A binder for this site on methylated-DNA--protein-cysteine methyltransferase, a DNA repair enzyme from Bacillota, faces mixed chemistry. A proline-bearing loop lies beside helices that display leucine, valine and phenylalanine, with charged groups close by. The problem is to cover the oily surface without stripping water from charges that then have no partner.

Target sequence: MEPIHKTIDSPVGPLKITADDHGLISIEFSEGEPDEGPGHHIIDETSSQLLEYFKGERKSFNLPLRLEGTPFQKEVWTSLQEIPYGTTASYQEVAEKIRRPKAVRALGQANKANRFPIVIPCHRVIGKNNQLTGYAGKQVDKKAVLLELEKAFCN

Starting minibinder, 65 residues: MSKLEKFERIVEYFEAIKNKSTREEYILMAARILKKMVENGSDERIIDEFARMLEKAIEAWEAAQ

Structure prediction before any mutation:
């Protein structure tokens, strides 16, 4: 099955959504232009949930994610999904929660490798300055924007 | 003009558009978020960065008119 792509507008810039019949493959911050893309129910559902999130109406996602990575990376990404909307956790708190208190640096790398920003809330993990430049590479500003968006809509 | 007044004007303009396109909806959402960030006293650097994203979206929208 060939992956299908669609780029949509969002308040944080274009988002490229990639999926196949087995699930959502990735969400990427894009410089590309929005497009219509082929119809696909997973892309449509992802777009709908993202729209609700940006409206402040959705605080958690229910999407079929195709998580590909090491067992450690998957453990990190699963734990990130437990950080409540409008709140933050330190890298150390996440490391302790997954019972790997010595793995903070590796956890930071797993956080950077997140292929589902927004949906897996890596923006809710904050560090002691060492991670300020590392959210999706040059996307530090988008992490801060997402946090402030959530705070603005958090009652 | 203050940042708050600027974002309020953008909100008013895009709210008045009937049958908004997806892009127009996201511009309106971004402007509303920025208005709320200013009202809540969010970090000015974050407000300015998000405002640059909004400006880019508006420029793209204008070019597509």
């Amino acid at each position: 099955m060939e992956p299908i792509h669609k780029t949509i507008d969002s308040p944080v810039g274009p988002l490229k959504i990639t999926a196949d019949d087995h699930g959502l493959i990735s969400i990427e911050f894009s410089e590309g232009e929005p497009d219509e893309g082929p119809g696909h129910h997973i892309i449509d559902e992802t777009s709908s949930q993202l729209l609700e999130y940006f409206k402040g109406e959705r605080k958690s996602f229910n999407l079929p994610l195709r998580l590909e990575g090491t067992p450690f990376q998957k453990e990190v990404w699963t734990s990130l999904q437990e950080i409540p909307y409008g709140t933050t956790a330190s890298y150390q708190e996440v490391a302790e929660k997954i019972r790997r208190p010595k793995a903070v640096r590796a956890l930071g790398q797993a956080n950077k490798a997140n292929r589902f920003p927004i949906v897996i809330p890596c923006h809710r993990v904050i560090g002691k300055n060492n991670q300020l430049t590392g959210y999706a590479g040059k996307q530090v500003d988008k992490k801060a924007v997402l946090l402030e968006l959530e705070k603005a809509f958090c009652n | 003009m203050s940042k708050l007044e600027k974002f309020e004007r953008i909100v008013e303009y895009f709210e008045a558009i009937k049958n908004k396109s997806t892009r127009e909806e996201y511009i309106l959402m971004a402007a509303r978020i920025l208005k709320k960030m200013v009202e809540n006293g969010s970090d000015e650097r974050i407000i300015d960065e998000f405002a640059r994203m909004l400006e880019k979206a508006i420029e793209a929208w204008e070019a597509a008119q």

All structures and outcomes here were computed rather than measured. Each design was made from the best design so far and compared with it. Residues belong to the binder unless marked as the target's.

## Design 1: positions 26 and 36

Lysine in place of Tyr26 and isoleucine in place of Lys36, both in helix 2, were predicted to weaken binding greatly. Tyr26 had lain against target Asp9, Ser10, Pro11 and Leu51, and Lys36 against target Ala152. The variant could not be placed reliably, so its contacts were unknown, but losing the broad ring was a plausible cause.

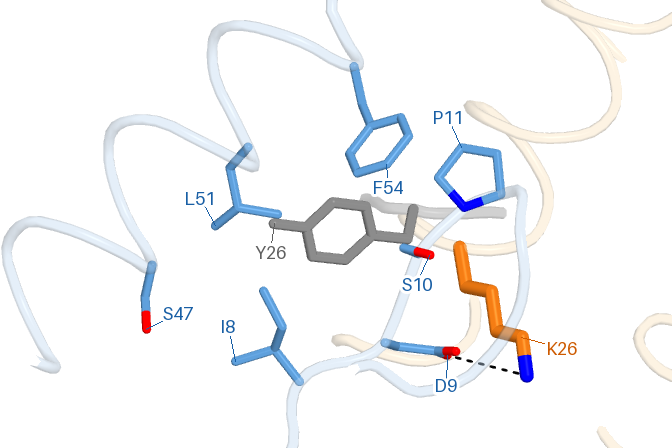
Lysine (orange) in place of Tyr26 (gray), with target residues including Asp9, Pro11 and Leu51 in blue. Each close-up shows one of several predicted models, with close polar atoms joined by dashes; the text goes by what most predictions agree on, which may be fewer bonds.

## Design 2: positions 26 and 50

Histidine in place of Tyr26, with tryptophan in place of Phe50 in helix 3, was predicted to be deleterious. Both original rings had touched target Pro11, and Phe50 also met target Val145. No dependable pose emerged. Histidine may have been too polar, or tryptophan too bulky.

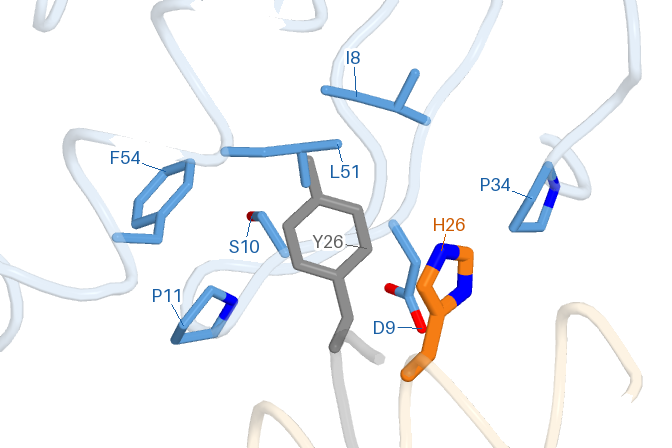
Histidine in place of Tyr26, near target Asp9, Ser10 and Pro11.

## Design 3: positions 29 and 37

With phenylalanine in place of Met29 and leucine in place of Met37, the design was less likely to bind, by the model. In helix 2, Met29 had covered target Leu51, Phe54 and Lys55, and Met37 target Glu148 and Leu149. The new pose was uncertain; flexible methionines perhaps fitted where a ring or branch could not.

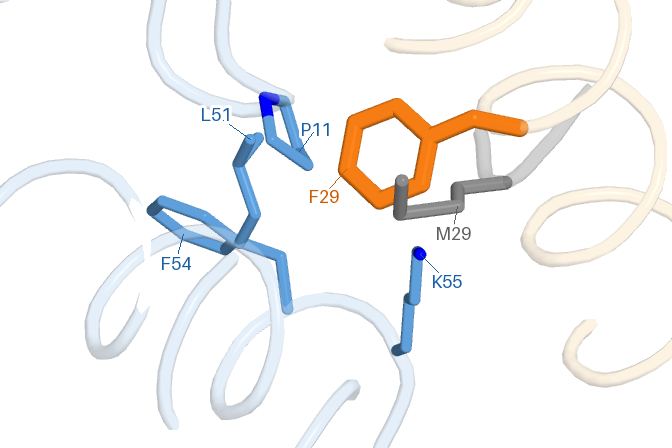
Phenylalanine in place of Met29, near target Leu51, Phe54 and Lys55.

## Design 4: positions 30 and 49

Methionine in place of Ala30 and histidine in place of Glu49 were predicted to strengthen binding greatly. Met30 kept alanine's contact with target Pro11 while offering more nonpolar surface. In helix 3, Glu49 had lacked a steady partner, whereas His49 reached target Val140.

Met29 and Met53 also settled against target Pro11, although Tyr26 left it, Met29 left target Phe54, and Arg23 lost its salt bridge to target Asp9. Better burial of the proline may have outweighed those losses, but neither mutation could be credited alone. Both were carried forward.

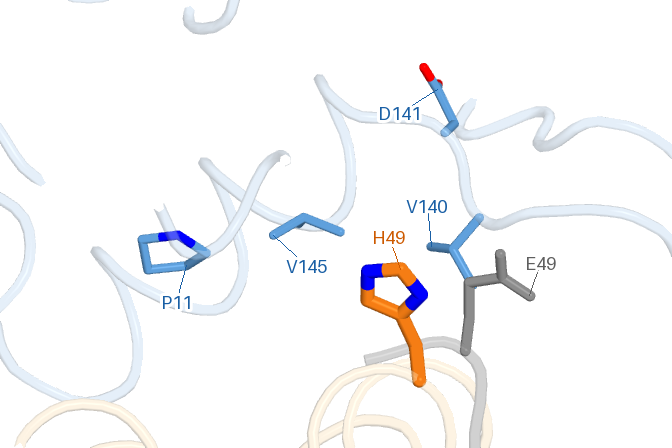
Histidine in place of Glu49, near target Val140, Asp141 and Val145.

## Design 5: positions 43 and 53

Tyrosine in place of Asp43 and glutamine in place of Met53 were predicted to be harmful. Asp43, in a loop, had only grazed target Glu148, while Tyr43 rested on it and on target Leu132. In helix 3, Gln53 kept methionine's contact with target Pro11 and added a hydrogen bond to its backbone, as did His49. These added contacts did not explain the decline.

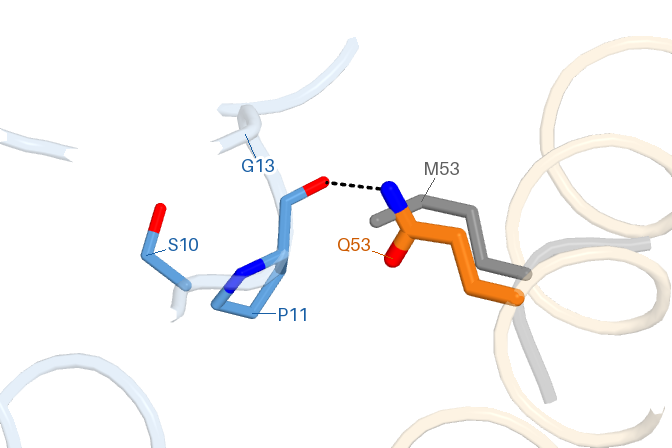
Glutamine in place of Met53, near target Ser10, Pro11 and Gly13.

## Design 6: positions 26 and 33

Arginine in place of Tyr26 and leucine in place of Ile33 were predicted to be strongly deleterious. Arg26 stayed against target Asp9 and Ser10, adding a salt bridge to the first and a hydrogen bond to the backbone of the second. Leu33, in helix 2, kept isoleucine's target partners: Pro11, Leu149 and Phe153. The contacts offered no clear cause, though pulling arginine out of water may have cost more than its bonds repaid.

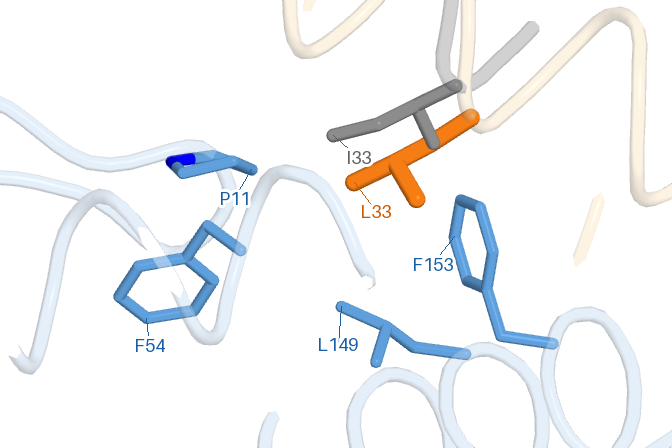
Leucine in place of Ile33, near target Pro11, Leu149 and Phe153.

## Design 7: position 46

Leucine in place of Ile46 made the design much less likely to bind, by the model. From helix 3, Ile46 had contacted target Val140, Ala144, Val145 and Glu148. Leucine lost both valines and met target Tyr135 instead, while Met37 came away from target Leu149. As the two side chains are isomers, the position of the branch probably mattered.

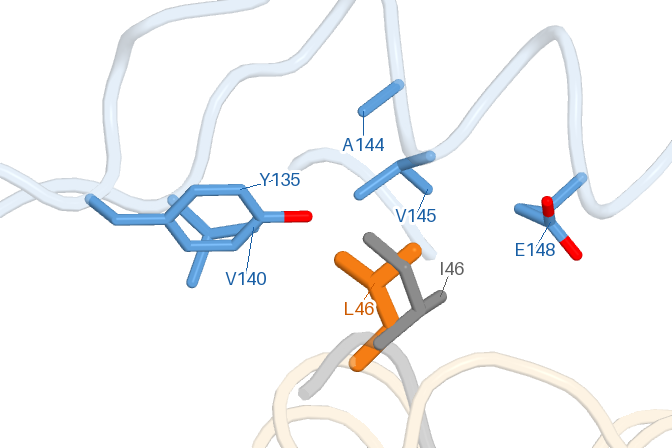
Leucine in place of Ile46, near target Tyr135, Val140, Ala144 and Val145.

## Design 8: positions 42 and 49

Alanine in place of Ser42 and leucine in place of His49 were predicted to weaken binding sharply. From the loop, Ser42 had hydrogen-bonded to target Glu148, which alanine, lacking a hydroxyl, merely brushed. Leu49 still touched target Val140. The lost bond, the lost histidine ring or both may have been responsible.

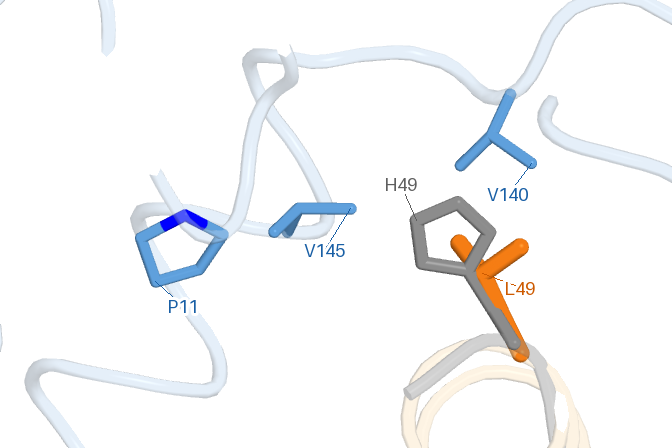
Leucine in place of His49, near target Pro11, Val140 and Val145.

## Design 9: positions 40 and 42

Methionine in place of Asn40, together with tyrosine in place of Ser42, was predicted to be very harmful. Asn40, late in helix 2, had hydrogen-bonded to the backbone of target Ala152, and Ser42 to target Glu148. The variant had no trustworthy pose; two larger side chains may have crowded this turn.

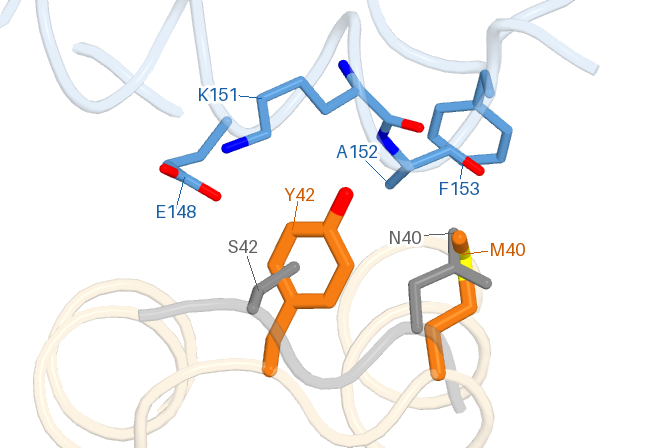
Tyrosine in place of Ser42 and methionine in place of Asn40, near target Glu148 and Ala152.

## Design 10: positions 36 and 53

Binding was predicted to weaken with methionine in place of Lys36 and valine in place of Met53. Met36 retained lysine's contacts with target Ala152 and Phe153. The shorter Val53 hardly reached target Pro11, and Ile33 lost that contact too. Uncovering the proline may have outweighed new hydrogen bonds from Tyr26 and His49 to the target loop's backbone.

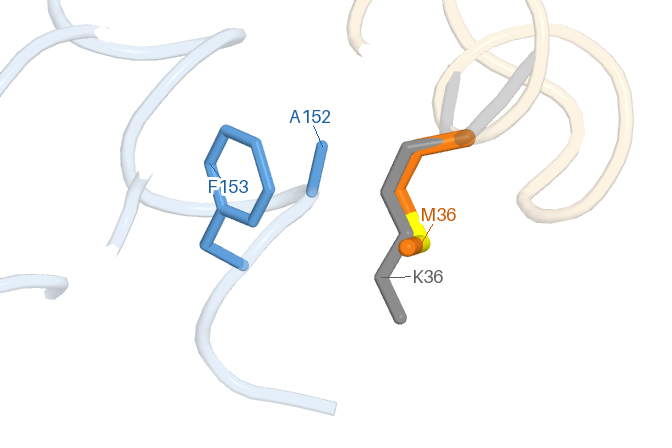
Methionine in place of Lys36, near target Ala152 and Phe153.

## Design 11: positions 22 and 36

Isoleucine in place of both Thr22 and Lys36 was predicted to be neutral, and neither mutation was kept. Position 22, in helix 2, still only skimmed target Glu36, and the binder's Ile36 met target Ala152 and Phe153 as lysine had. The lysine's charge seemed dispensable, which pointed to Lys26 as the likelier problem in design 1.

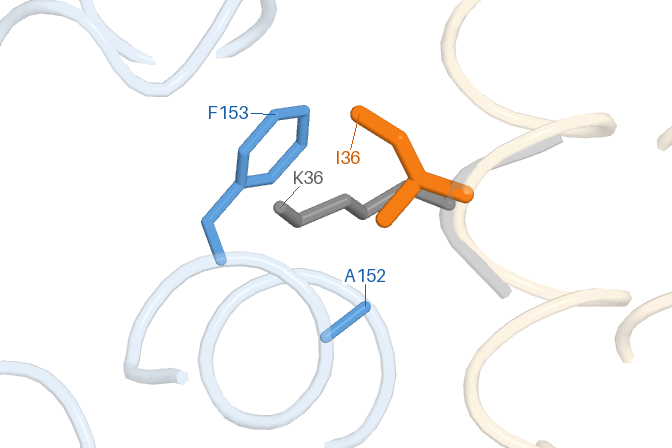
Isoleucine in place of Lys36, near target Ala152 and Phe153.

## Design 12: positions 33 and 36

With glutamate in place of Ile33 and serine in place of Lys36, the design was far less likely to bind, by the model. The original pair had covered target Pro11, Leu149, Ala152 and Phe153, and the variant found no convincing pose. A carboxylate probably suited this oily patch poorly, and serine offered little carbon to cover it.

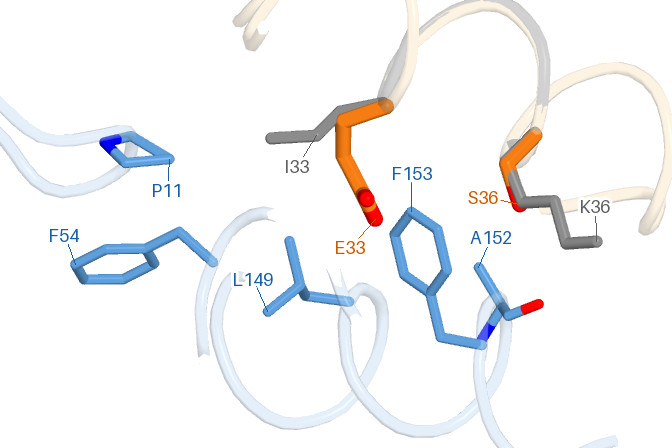
Glutamate in place of Ile33 and serine in place of Lys36, laid onto the earlier design's pose near target Pro11, Leu149 and Phe153.

## Design 13: positions 26 and 40

Phenylalanine in place of Tyr26 and lysine in place of Asn40 were predicted to be beneficial. Phe26 kept a ring against target Asp9 and Ser10. Lys40 leaned on target Ala152, where asparagine had made a hydrogen bond, and Ser42 lost its bond to target Glu148. The contacts did not readily explain the gain, but suggested that neither bond was essential. Both mutations were carried forward.

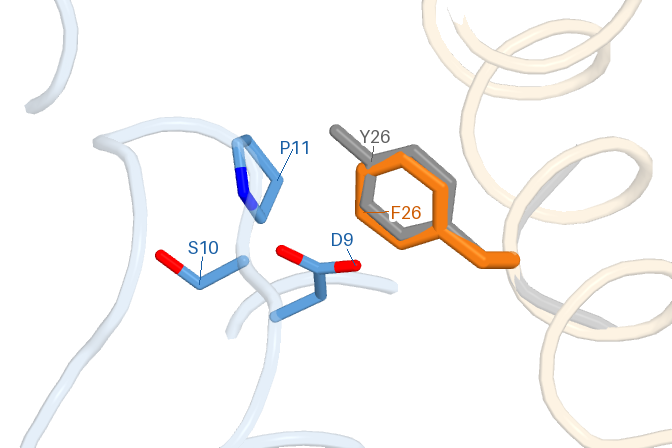
Phenylalanine in place of Tyr26, near target Asp9, Ser10 and Pro11.

## Design 14: position 50

Leucine in place of Phe50 was predicted to be helpful. It touched target Pro11 and Val145 just as the ring had, and elsewhere Thr22 gained a hydrogen bond to target Glu36. A smaller nonpolar side chain may have let the binder seat better, consistent with tryptophan being too bulky in design 2. This became the best design so far.

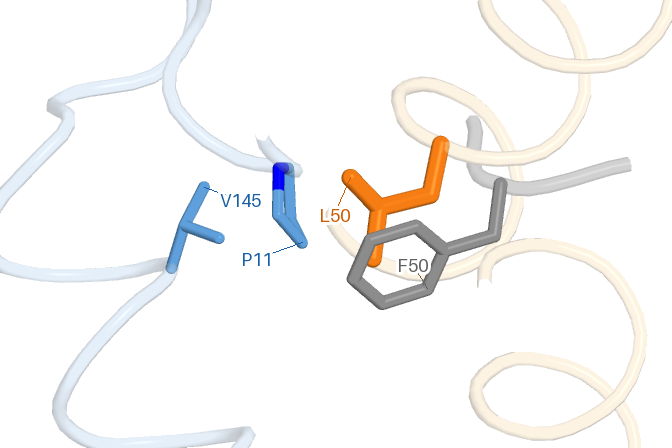
Leucine in place of Phe50, near target Pro11 and Val145.

## Design 15: positions 26 and 37

Tyrosine in place of Phe26 and histidine in place of Met37 were predicted to be harmless. Tyr26 added a hydrogen bond to the backbone of target Ser10. His37 kept target Glu148 but lost target Leu149, while Ile33 left target Phe153 and Asp43 left target Glu148. These changes may have been minor or offsetting, and the pair was not kept.

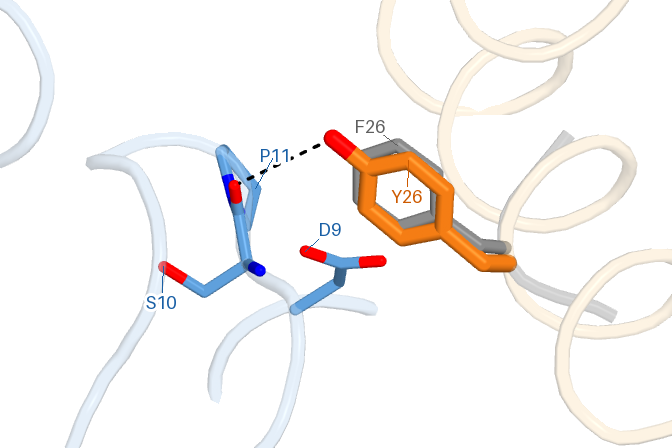
Tyrosine in place of Phe26, near target Asp9, Ser10 and Pro11.

## Design 16: positions 26 and 60

Tyrosine in place of Phe26, now with glutamate in place of Ala60, was predicted to be neutral. Position 60, in helix 3, had no steady target contact either way. Tyr26 again bonded to the backbone of target Ser10, so its hydroxyl apparently brought little net benefit. Neither mutation was retained.

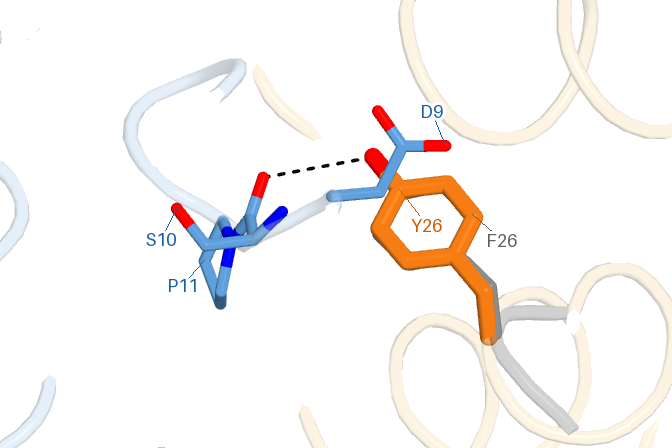
Tyrosine in place of Phe26, beside target Asp9, Ser10 and Pro11.

## Design 17: positions 26 and 40

Tyrosine in place of Phe26 and glutamine in place of Lys40 left the design about as likely to bind, by the model. Tyr26 made the same hydrogen bond, Gln40 rested on target Ala152 as lysine had, and Ile33 regained target Pro11. Position 40 therefore seemed not to need a charge. This pair was also set aside.

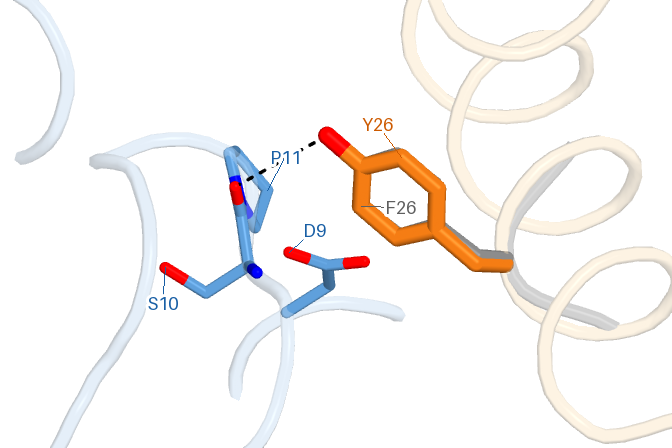
Tyrosine in place of Phe26, with target loop residues Asp9, Ser10 and Pro11.

## What this target wants

Design 14 was the best overall, and was predicted to be far more likely to bind than the start. It carried Phe26, Met30, Lys40, His49 and Leu50.

Its sequence: MSKLEKFERIVEYFEAIKNKSTREEFILMMARILKKMVEKGSDERIIDHLARMLEKAIEAWEAAQ

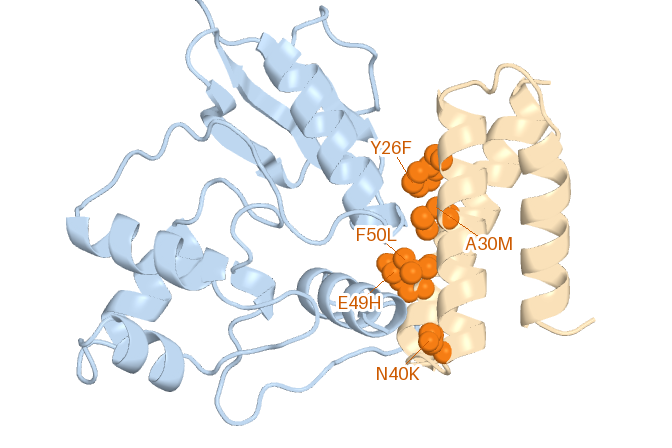
The whole final complex, with the target pale blue, the binder pale orange and the side chains that differ from the start as orange spheres.

The predictions favor surrounding target Pro11 with nonpolar side chains, here Met29, Met30, Leu50 and Met53, with leucine preferred to phenylalanine at 50. They also favor close-fitting cover for the target's helices: Ile46 against target Ala144 and Val145, and Ile33 against target Leu149 and Phe153. Of these, only positions 46 and 50 were changed alone, so the other preferences are less certain.

Around that core, the predictions favor phenylalanine or tyrosine at 26, histidine at 49 beside target Val140, and serine at 42 beside target Glu148. Positions 36 and 40 appear more tolerant, accepting charged or neutral side chains that reach target Ala152. The designs argue against charges at 26 or 33, a short side chain at 53, and treating leucine as interchangeable with isoleucine. Extra hydrogen bonds and salt bridges were, by themselves, a poor guide to predicted binding.